# Changes at a nanobody interface with a Pseudoalteromonas tunicata orphan protein

The target was an orphan protein from Pseudoalteromonas tunicata, possibly a single domain of it.

Target sequence: MSIAMASVMFCFNNLNKLQALTLQREVQSARYLQQNSTTQSPALFSGQIPLYEGQIDDIISFFIKQQLSVEQCQIVISGQKLQSSDGSTEPTVLPVPNIVNHMLKHIDCTLIIER

The binder was a 116-residue nanobody, starting from: EVQLVESGGGLVQAGGSLRLFCAASGFTVSSYYMAWLRQAPGKRREWVALILESGNTDYADSVKDRFTISRDNAKNTVSLQMNSLKPEDTAIYFCARFSLRKNHLWGQGTQVTVSS

Co-folded model of the target and the binder:
């Protein structure tokens, strides 16, 4: 039997360095990585936050305080492959996490589903 | 049909108090993230106070402990109590409904002038 487990990330794209550092300080478990080539100016960063109920208010507060646009926001759902029996071809079930529905109530951002 | 109208601005001496009101029509304020922002002459608009759908509040460091945001669900209003006013608080104050959609809703703004 094969059961895929989904993980959900909330991402802020196109942050400047100060915004990325602020995100890491203000939102629990937030991390950032540089989006563009190190030879390009200005440097732009992707903030990445494991999405769960306790973080929603902090994410929204950051969005408002930094005056970001919804085009900078993404919800990324990743299906994690679980080990199945060798040679199994069973269909993968990817349940949509309830937190995604909760967050989409408030945001019209891009929803990305990775394999 | 959906709008925000600010009121309560005016001229006040330093050290004084003023209360701003934001009346909403076409939607329920308690269902949204509401904020006050301000813009001083020649400066960028900055956030001042916010109240989240959860009821949690937050403030800019420059106004913390002097300003209080609140909402009145019966009157469908958001207000900003401003105490211990300083000349640096002089600005046009805007009420905003934040949607994580493409368009936020803004009021026309109300002028607050603090004289020394």
């Amino acid at each position: 039997m094969s059961i895929a487990m989904a993980s959900v990330m909330f991402c802020f794209n196109n942050l400047n360095k100060l915004q990325a550092l602020t995100l890491q300080r203000e939102v629990q478990s937030a991390r950032y990585l540089q989006q563009n080539s190190t030879t390009q100016s200005p440097a732009l960063f992707s903030g990445q936050i494991p999405l769960y109920e306790g973080q929603i208010d902090d994410i929204i507060s950051f969005f408002i305080k930094q005056q970001l646009s919804v085009e900078q926001c993404q919800i990324v759902i990743s299906g994690q492959k679980l080990q199945s029996s060798d040679g199994s071809t069973e269909p993968t079930v990817l349940p949509v996490p309830n937190i995604v529905n909760h967050m989409l109530k408030h945001i019209d951002c891009t929803l990305i589903i990775e394999r | 049909e959906v709008q925000l109208v600010e009121s309560g601005g005016g001229l006040v001496q330093a050290g004084g108090s003023l209360r701003l009101f934001c009346a909403a029509s076409g939607f329920t304020v308690s269902s949204y993230y509401m904020a006050w922002l301000r813009q001083a002459p020649g400066k960028r608009r900055e956030w001042v106070a916010l109240i989240l759908e959860s009821g949690n509040t937050d403030y800019a460091d420059s106004v913390k402990d002097r300003f209080t945001i609140s909402r009145d669900n019966a009157k469908n209003t958001v207000s900003l109590q401003m105490n211990s006013l300083k000349p640096e608080d002089t600005a046009i104050y805007f009420c905003a409904r934040f949607s994580l959609r493409k368009n936020h809703l803004w009021g026309q703004g109300t002028q607050v002038t603090v004289s020394s």

Numbering runs sequentially along each chain, without an antibody scheme. The target's site comprised a mostly helical stretch from Asp57 to Glu71, including hydrophobic Ile60, Phe63 and Ile64, and a helix end and loop from Leu104 to Asp108. Nothing was measured; all structures and binding effects were computed predictions. Each candidate was built on and compared with the incumbent, the best design so far.

## CDR2 and CDR3 side chains

R101S changed a CDR3 arginine that lay against target Asp108 in a salt bridge. The variant was predicted to keep its affinity, and the incumbent stayed. Ser101 only grazed target Val70, while binder Tyr33 gained a hydrogen bond to target Asp57. The bridge seemed dispensable, or its loss was offset.

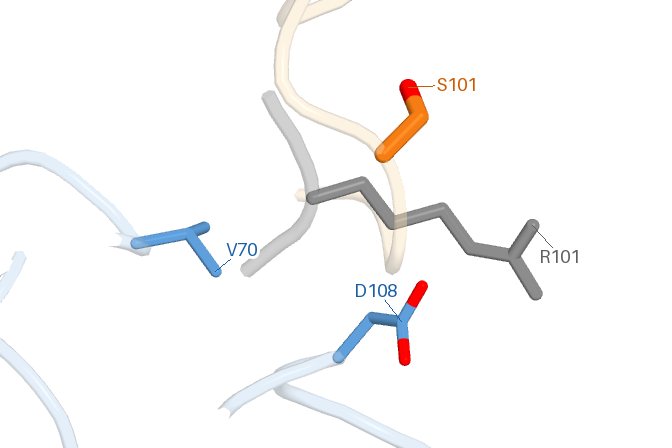
R101S beside target Val70 and Asp108, with the old side chain gray, the new one orange and target residues blue. The close-ups each come from a single predicted structure, whose polar contacts are dashed; a bond that most other predictions lack is treated as absent in the text.

E53H and K102N replaced CDR2 Glu53, hydrogen-bonded to target His106, and CDR3 Lys102, which had no lasting partner. With both, the modelled binder appeared to bind about as tightly, and neither was kept. His53 brushed His106, Asn102 stayed free, and binder Arg101 gained a possibly compensating hydrogen bond to the target's Leu104 backbone.

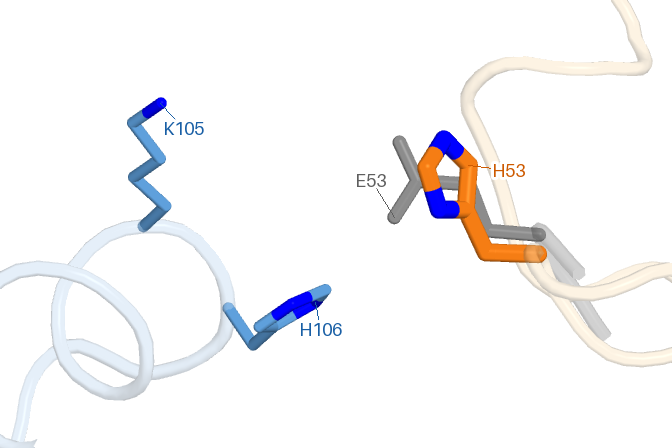
E53H beside target Lys105 and His106.

F98R replaced a CDR3 phenylalanine resting on target Ile64. This variant's computed binding was weaker than the incumbent's. It yielded no reliable pose, so contacts could not explain the loss, though a long, charged side chain may suit this hydrophobic patch poorly.

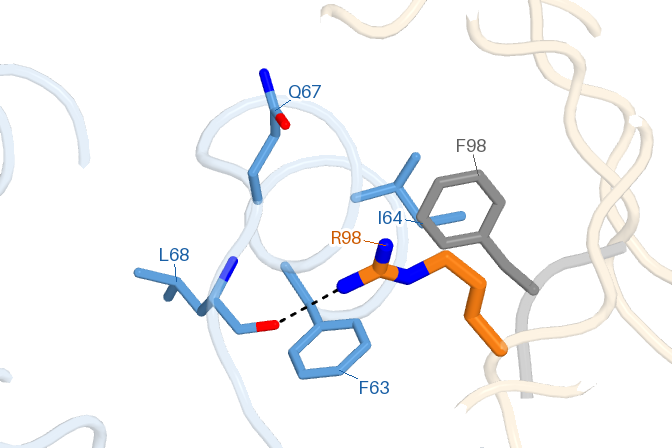
F98R with target Phe63, Ile64, Gln67 and Leu68.

N56R and R101K changed CDR2 Asn56, hydrogen-bonded to target Asp57, and the arginine paired with target Asp108. The variant gained predicted affinity and became the incumbent. Arg56 formed a salt bridge with target Asp58. Lys101 kept the Asp108 bridge, lay along target Lys105 to Asp108 and hydrogen-bonded to the Leu104 backbone. Either the new charge pair or the closer fit could have helped.

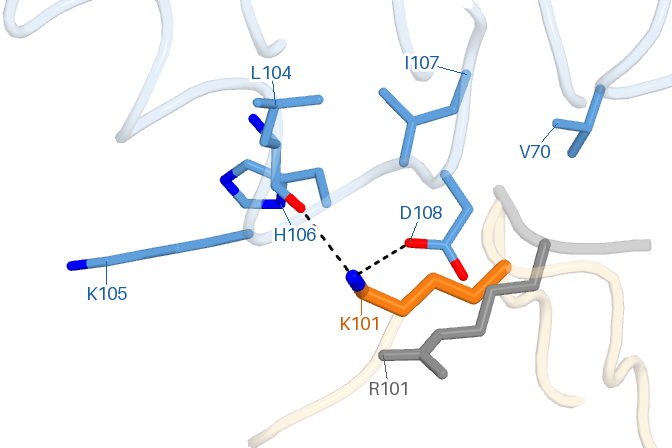
R101K with target Val70 and Leu104 through Asp108.

## Around target Ile60 and Ile64

F98S removed the binder's ring from target Ile64. With it, the modelled binder appeared to bind less tightly, so Phe98 stayed. Ser98 scarcely reached Ile64, and hydrogen bonds from binder Tyr33 to target His106 and from binder Leu100 to target Asp108 disappeared. New contacts elsewhere apparently fell short of compensating.

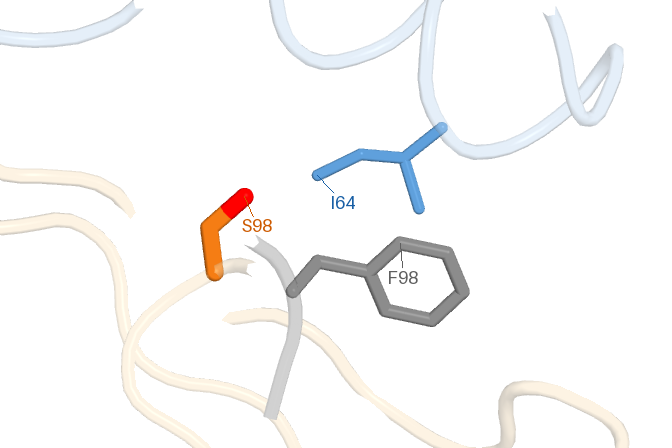
F98S beside target Ile64.

Y33I and E53Y came together. CDR1 Tyr33 had covered target Ile60 and Ile64 and hydrogen-bonded to His106, which binder Glu53 only skimmed. Predicted binding was weaker than the incumbent's, and both were dropped. Ile33 retained only Ile60, Tyr53 settled on His106, and binder Lys101 lost its packing on target His106 and Ile107. Neither change could be blamed separately.

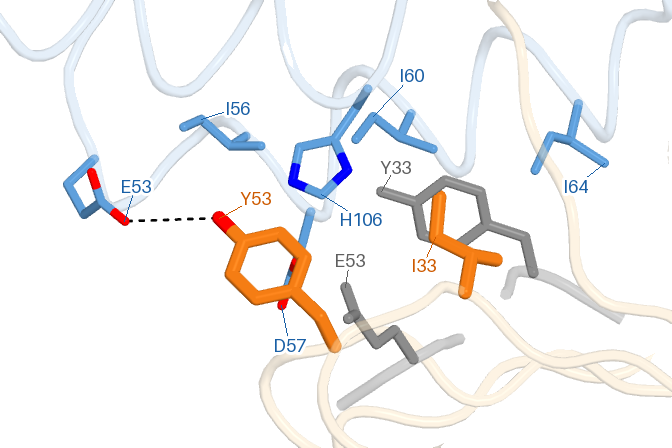
Y33I and E53Y with the target's Glu53, Ile56, Asp57, Ile60, Ile64 and His106.

## The CDR3 tip and the target loop

L100I altered a CDR3 leucine that nestled against target Ile60, Phe63 and Ile107 and shared a backbone hydrogen bond with Asp108. The variant was predicted to lose affinity and was set aside. Ile100 made only glancing contact with target Lys105, His106 and Asp108, and both it and binder Lys101 lost their bonds to the target backbone. Isoleucine's shape may have unseated the loop.

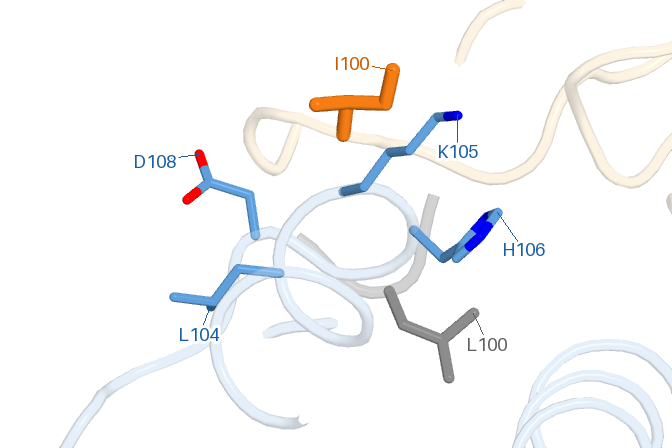
L100I, with the old binder laid onto the new pose, near target Leu104, Lys105, His106 and Asp108.

R56E and L100I combined that change with a charge reversal at the binder's bridge to target Asp58. With both, the modelled binder appeared to bind far less tightly, and the incumbent stayed. No dependable pose emerged. The loss exceeded that from L100I alone, plausibly because target Asp57 and Asp58 repelled Glu56.

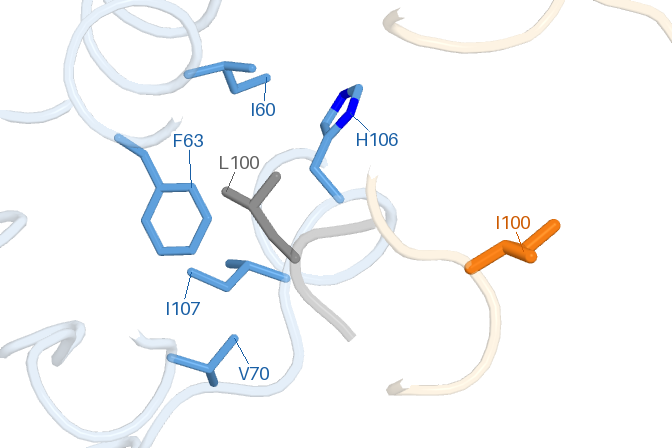
L100I, with the variant laid onto the earlier design's pose, near target Ile60, Phe63, Val70, His106 and Ile107.

L100D put an acid where the leucine met target Ile60, Phe63 and Ile107. Computed binding was weaker than the incumbent's, so leucine remained. Asp100 lost that packing and the backbone bond to target Asp108. A carboxylate probably fitted poorly between hydrophobic residues and another acid.

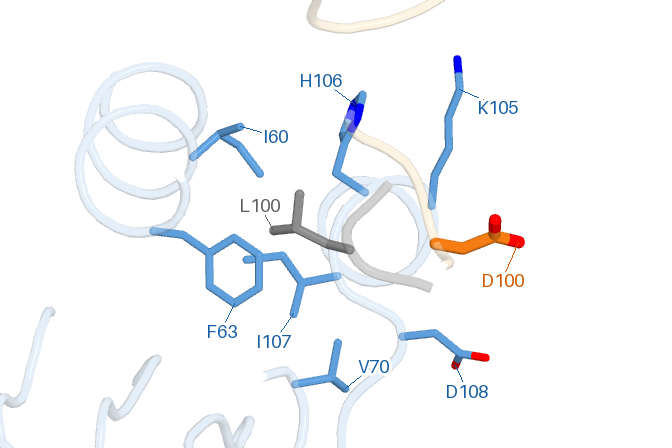
L100D with target Ile60, Phe63, Val70 and Lys105 through Asp108.

## The target helix and neighbouring loop

Y33N shortened the binder tyrosine that contacted target Ile60, Ile64 and His106. The variant gained predicted affinity and was carried forward. Asn33 hardly touched the isoleucines, but binder Leu37, Leu50 and Arg56 gained packing on target Gln67, Ser61 and Asp57, respectively. Removing the ring may have let the binder settle closer, although the earlier Ile33 candidate, which also carried E53Y, had shown no such benefit.

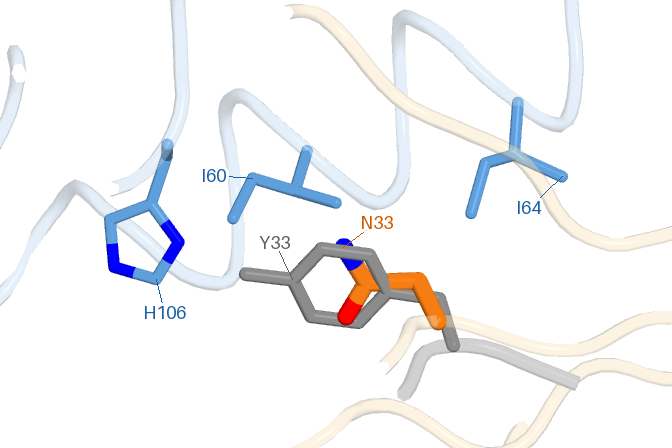
Y33N with target Ile60, Ile64 and His106.

L50I reshaped a CDR2 leucine spanning target Ser61, Ile64 and Lys65. With it, the modelled binder appeared to bind just as tightly, and Leu50 stayed. Ile50 gave up Ser61 but held Ile64 and Lys65, which apparently sufficed.

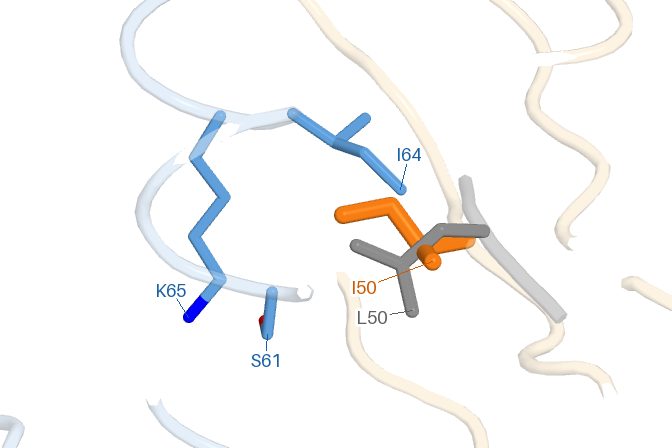
L50I with target Ser61, Ile64 and Lys65.

L52M and K101F replaced CDR2 Leu52, against target Asp57, and the lysine lying along target Lys105 to Asp108. Predicted binding was far weaker than the incumbent's, and both were discarded. Met52 kept Asp57 and added target Ser61, whereas Phe101 merely grazed Asp108. This suggested that the rigid ring fitted badly, though its effect was not isolated.

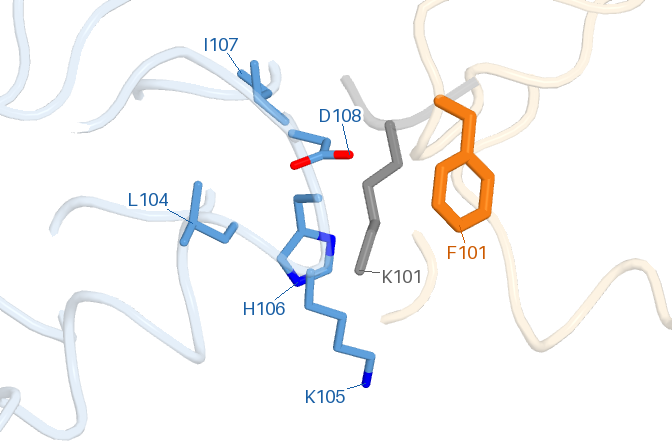
K101F with target Leu104 through Asp108.

F98S was tried again, with binder Phe98 still on target Ile64. This time the variant gained predicted affinity and became the incumbent. Ser98 held contact with Ile64, binder Asn33 hydrogen-bonded to target His106, and binder Glu53 leaned on His106 and formed a salt bridge with target Lys105. Only Y33N distinguished the two F98S candidates, so the benefit depended on it. Perhaps removing both rings allowed a closer approach.

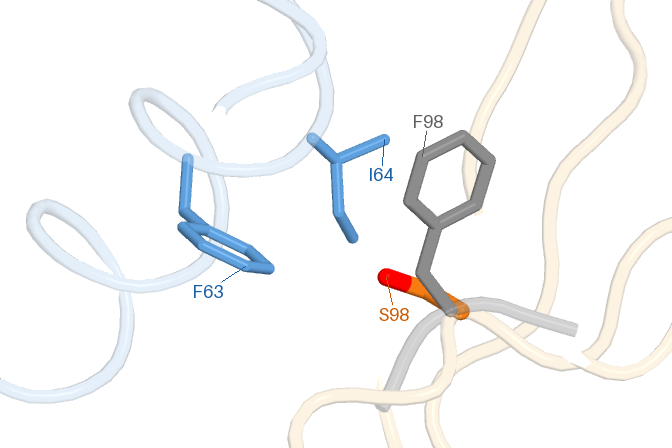
F98S with target Phe63 and Ile64.

L50R and L52I changed binder Leu50, on target Ser61, Ile64 and Lys65, and Leu52, on target Asp57. With both, the modelled binder appeared to bind far less tightly, and neither was kept. The pose was too uncertain to read, but arginine may have been unwelcome beside hydrophobic Ile64 and positive Lys65.

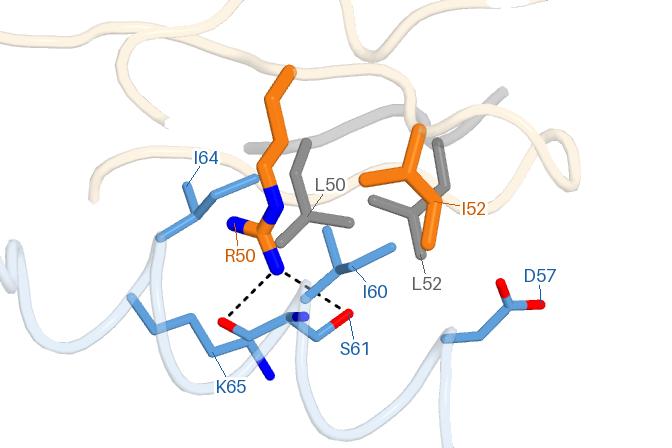
L50R and L52I with target Asp57, Ile60, Ser61, Ile64 and Lys65.

## CDR3 and the end of CDR1

L100V trimmed the binder leucine, which by now rested on target His106 while keeping its backbone bond to Asp108. Computed binding was stronger than the incumbent's, and valine was adopted. Val100 retained just the backbone bond, so contacts did not explain the gain. Valine branches like isoleucine, so its smaller size or the intervening changes probably accounted for their different outcomes.

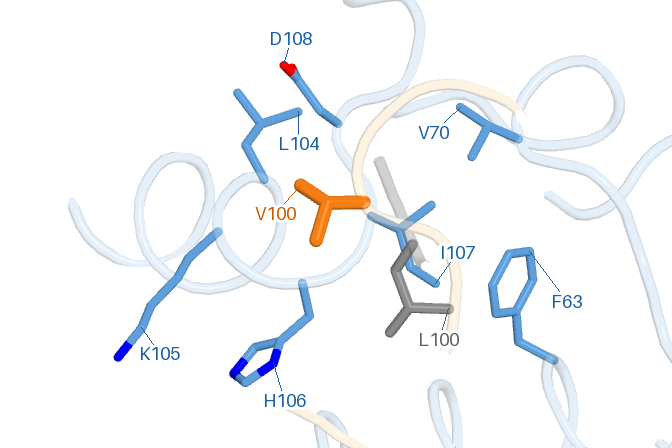
L100V with target Phe63, Val70 and Leu104 through Asp108.

A35D enlarged a CDR1 alanine that just reached target Ile64. The variant was predicted to keep its affinity, and Ala35 stayed. Asp35 pressed against Ile64, but the cost of burying a charge may have cancelled the added contact.

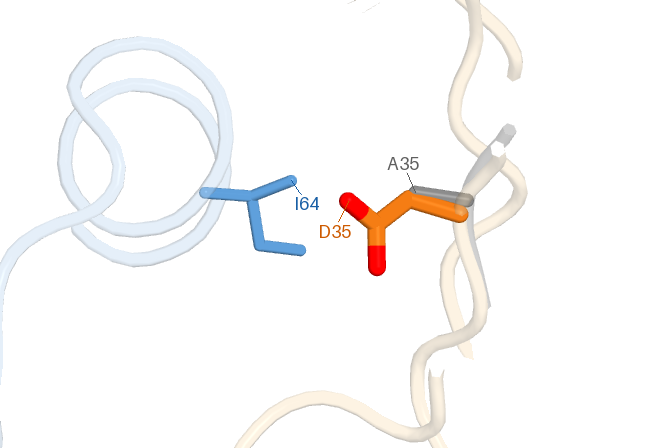
A35D beside target Ile64.

## The whole interface

The best design carried Y33N, N56R, F98S, L100V and R101K. Its interface was confidently modelled, and its predicted binding was far stronger than the starting design's.

Final sequence: EVQLVESGGGLVQAGGSLRLFCAASGFTVSSYNMAWLRQAPGKRREWVALILESGRTDYADSVKDRFTISRDNAKNTVSLQMNSLKPEDTAIYFCARSSVKKNHLWGQGTQVTVSS

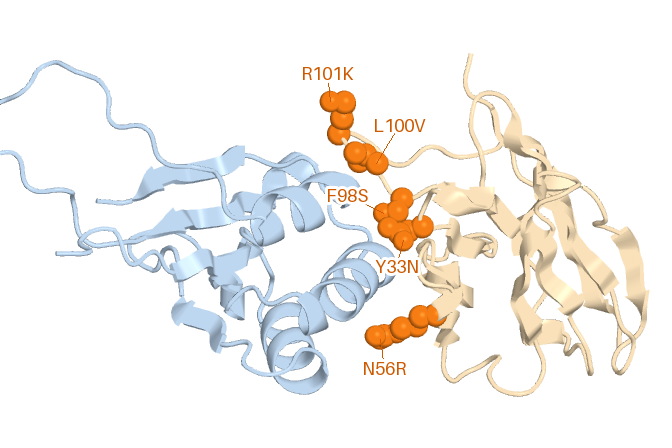
The final complex, with the target pale blue, the binder pale orange and side chains that differ from the start as orange spheres.

Along the target helix, the predictions favored an aliphatic residue at binder position 50 over Ile64, and complementary charges: binder Arg56 opposite target Asp58, and binder Asp58 opposite target Lys65. Binder Leu52 and Ser54 met target Asp57, while framework Leu37, Arg45 and Trp47 covered target Gln67 and Lys65. Small polar residues were favored at binder positions 33 and 98, with Ser98 helping only once Asn33 was present.

Elsewhere in CDR3, Ser99 and His104 lay on target Phe63, and the predictions favored a compact Val100 bonded to the target's Asp108 backbone, with a flexible Lys101 alongside. They disfavored Arg98, Ile100 and Asp100 in the backgrounds tested and, on evidence from paired changes only, Glu56, Arg50 and Phe101.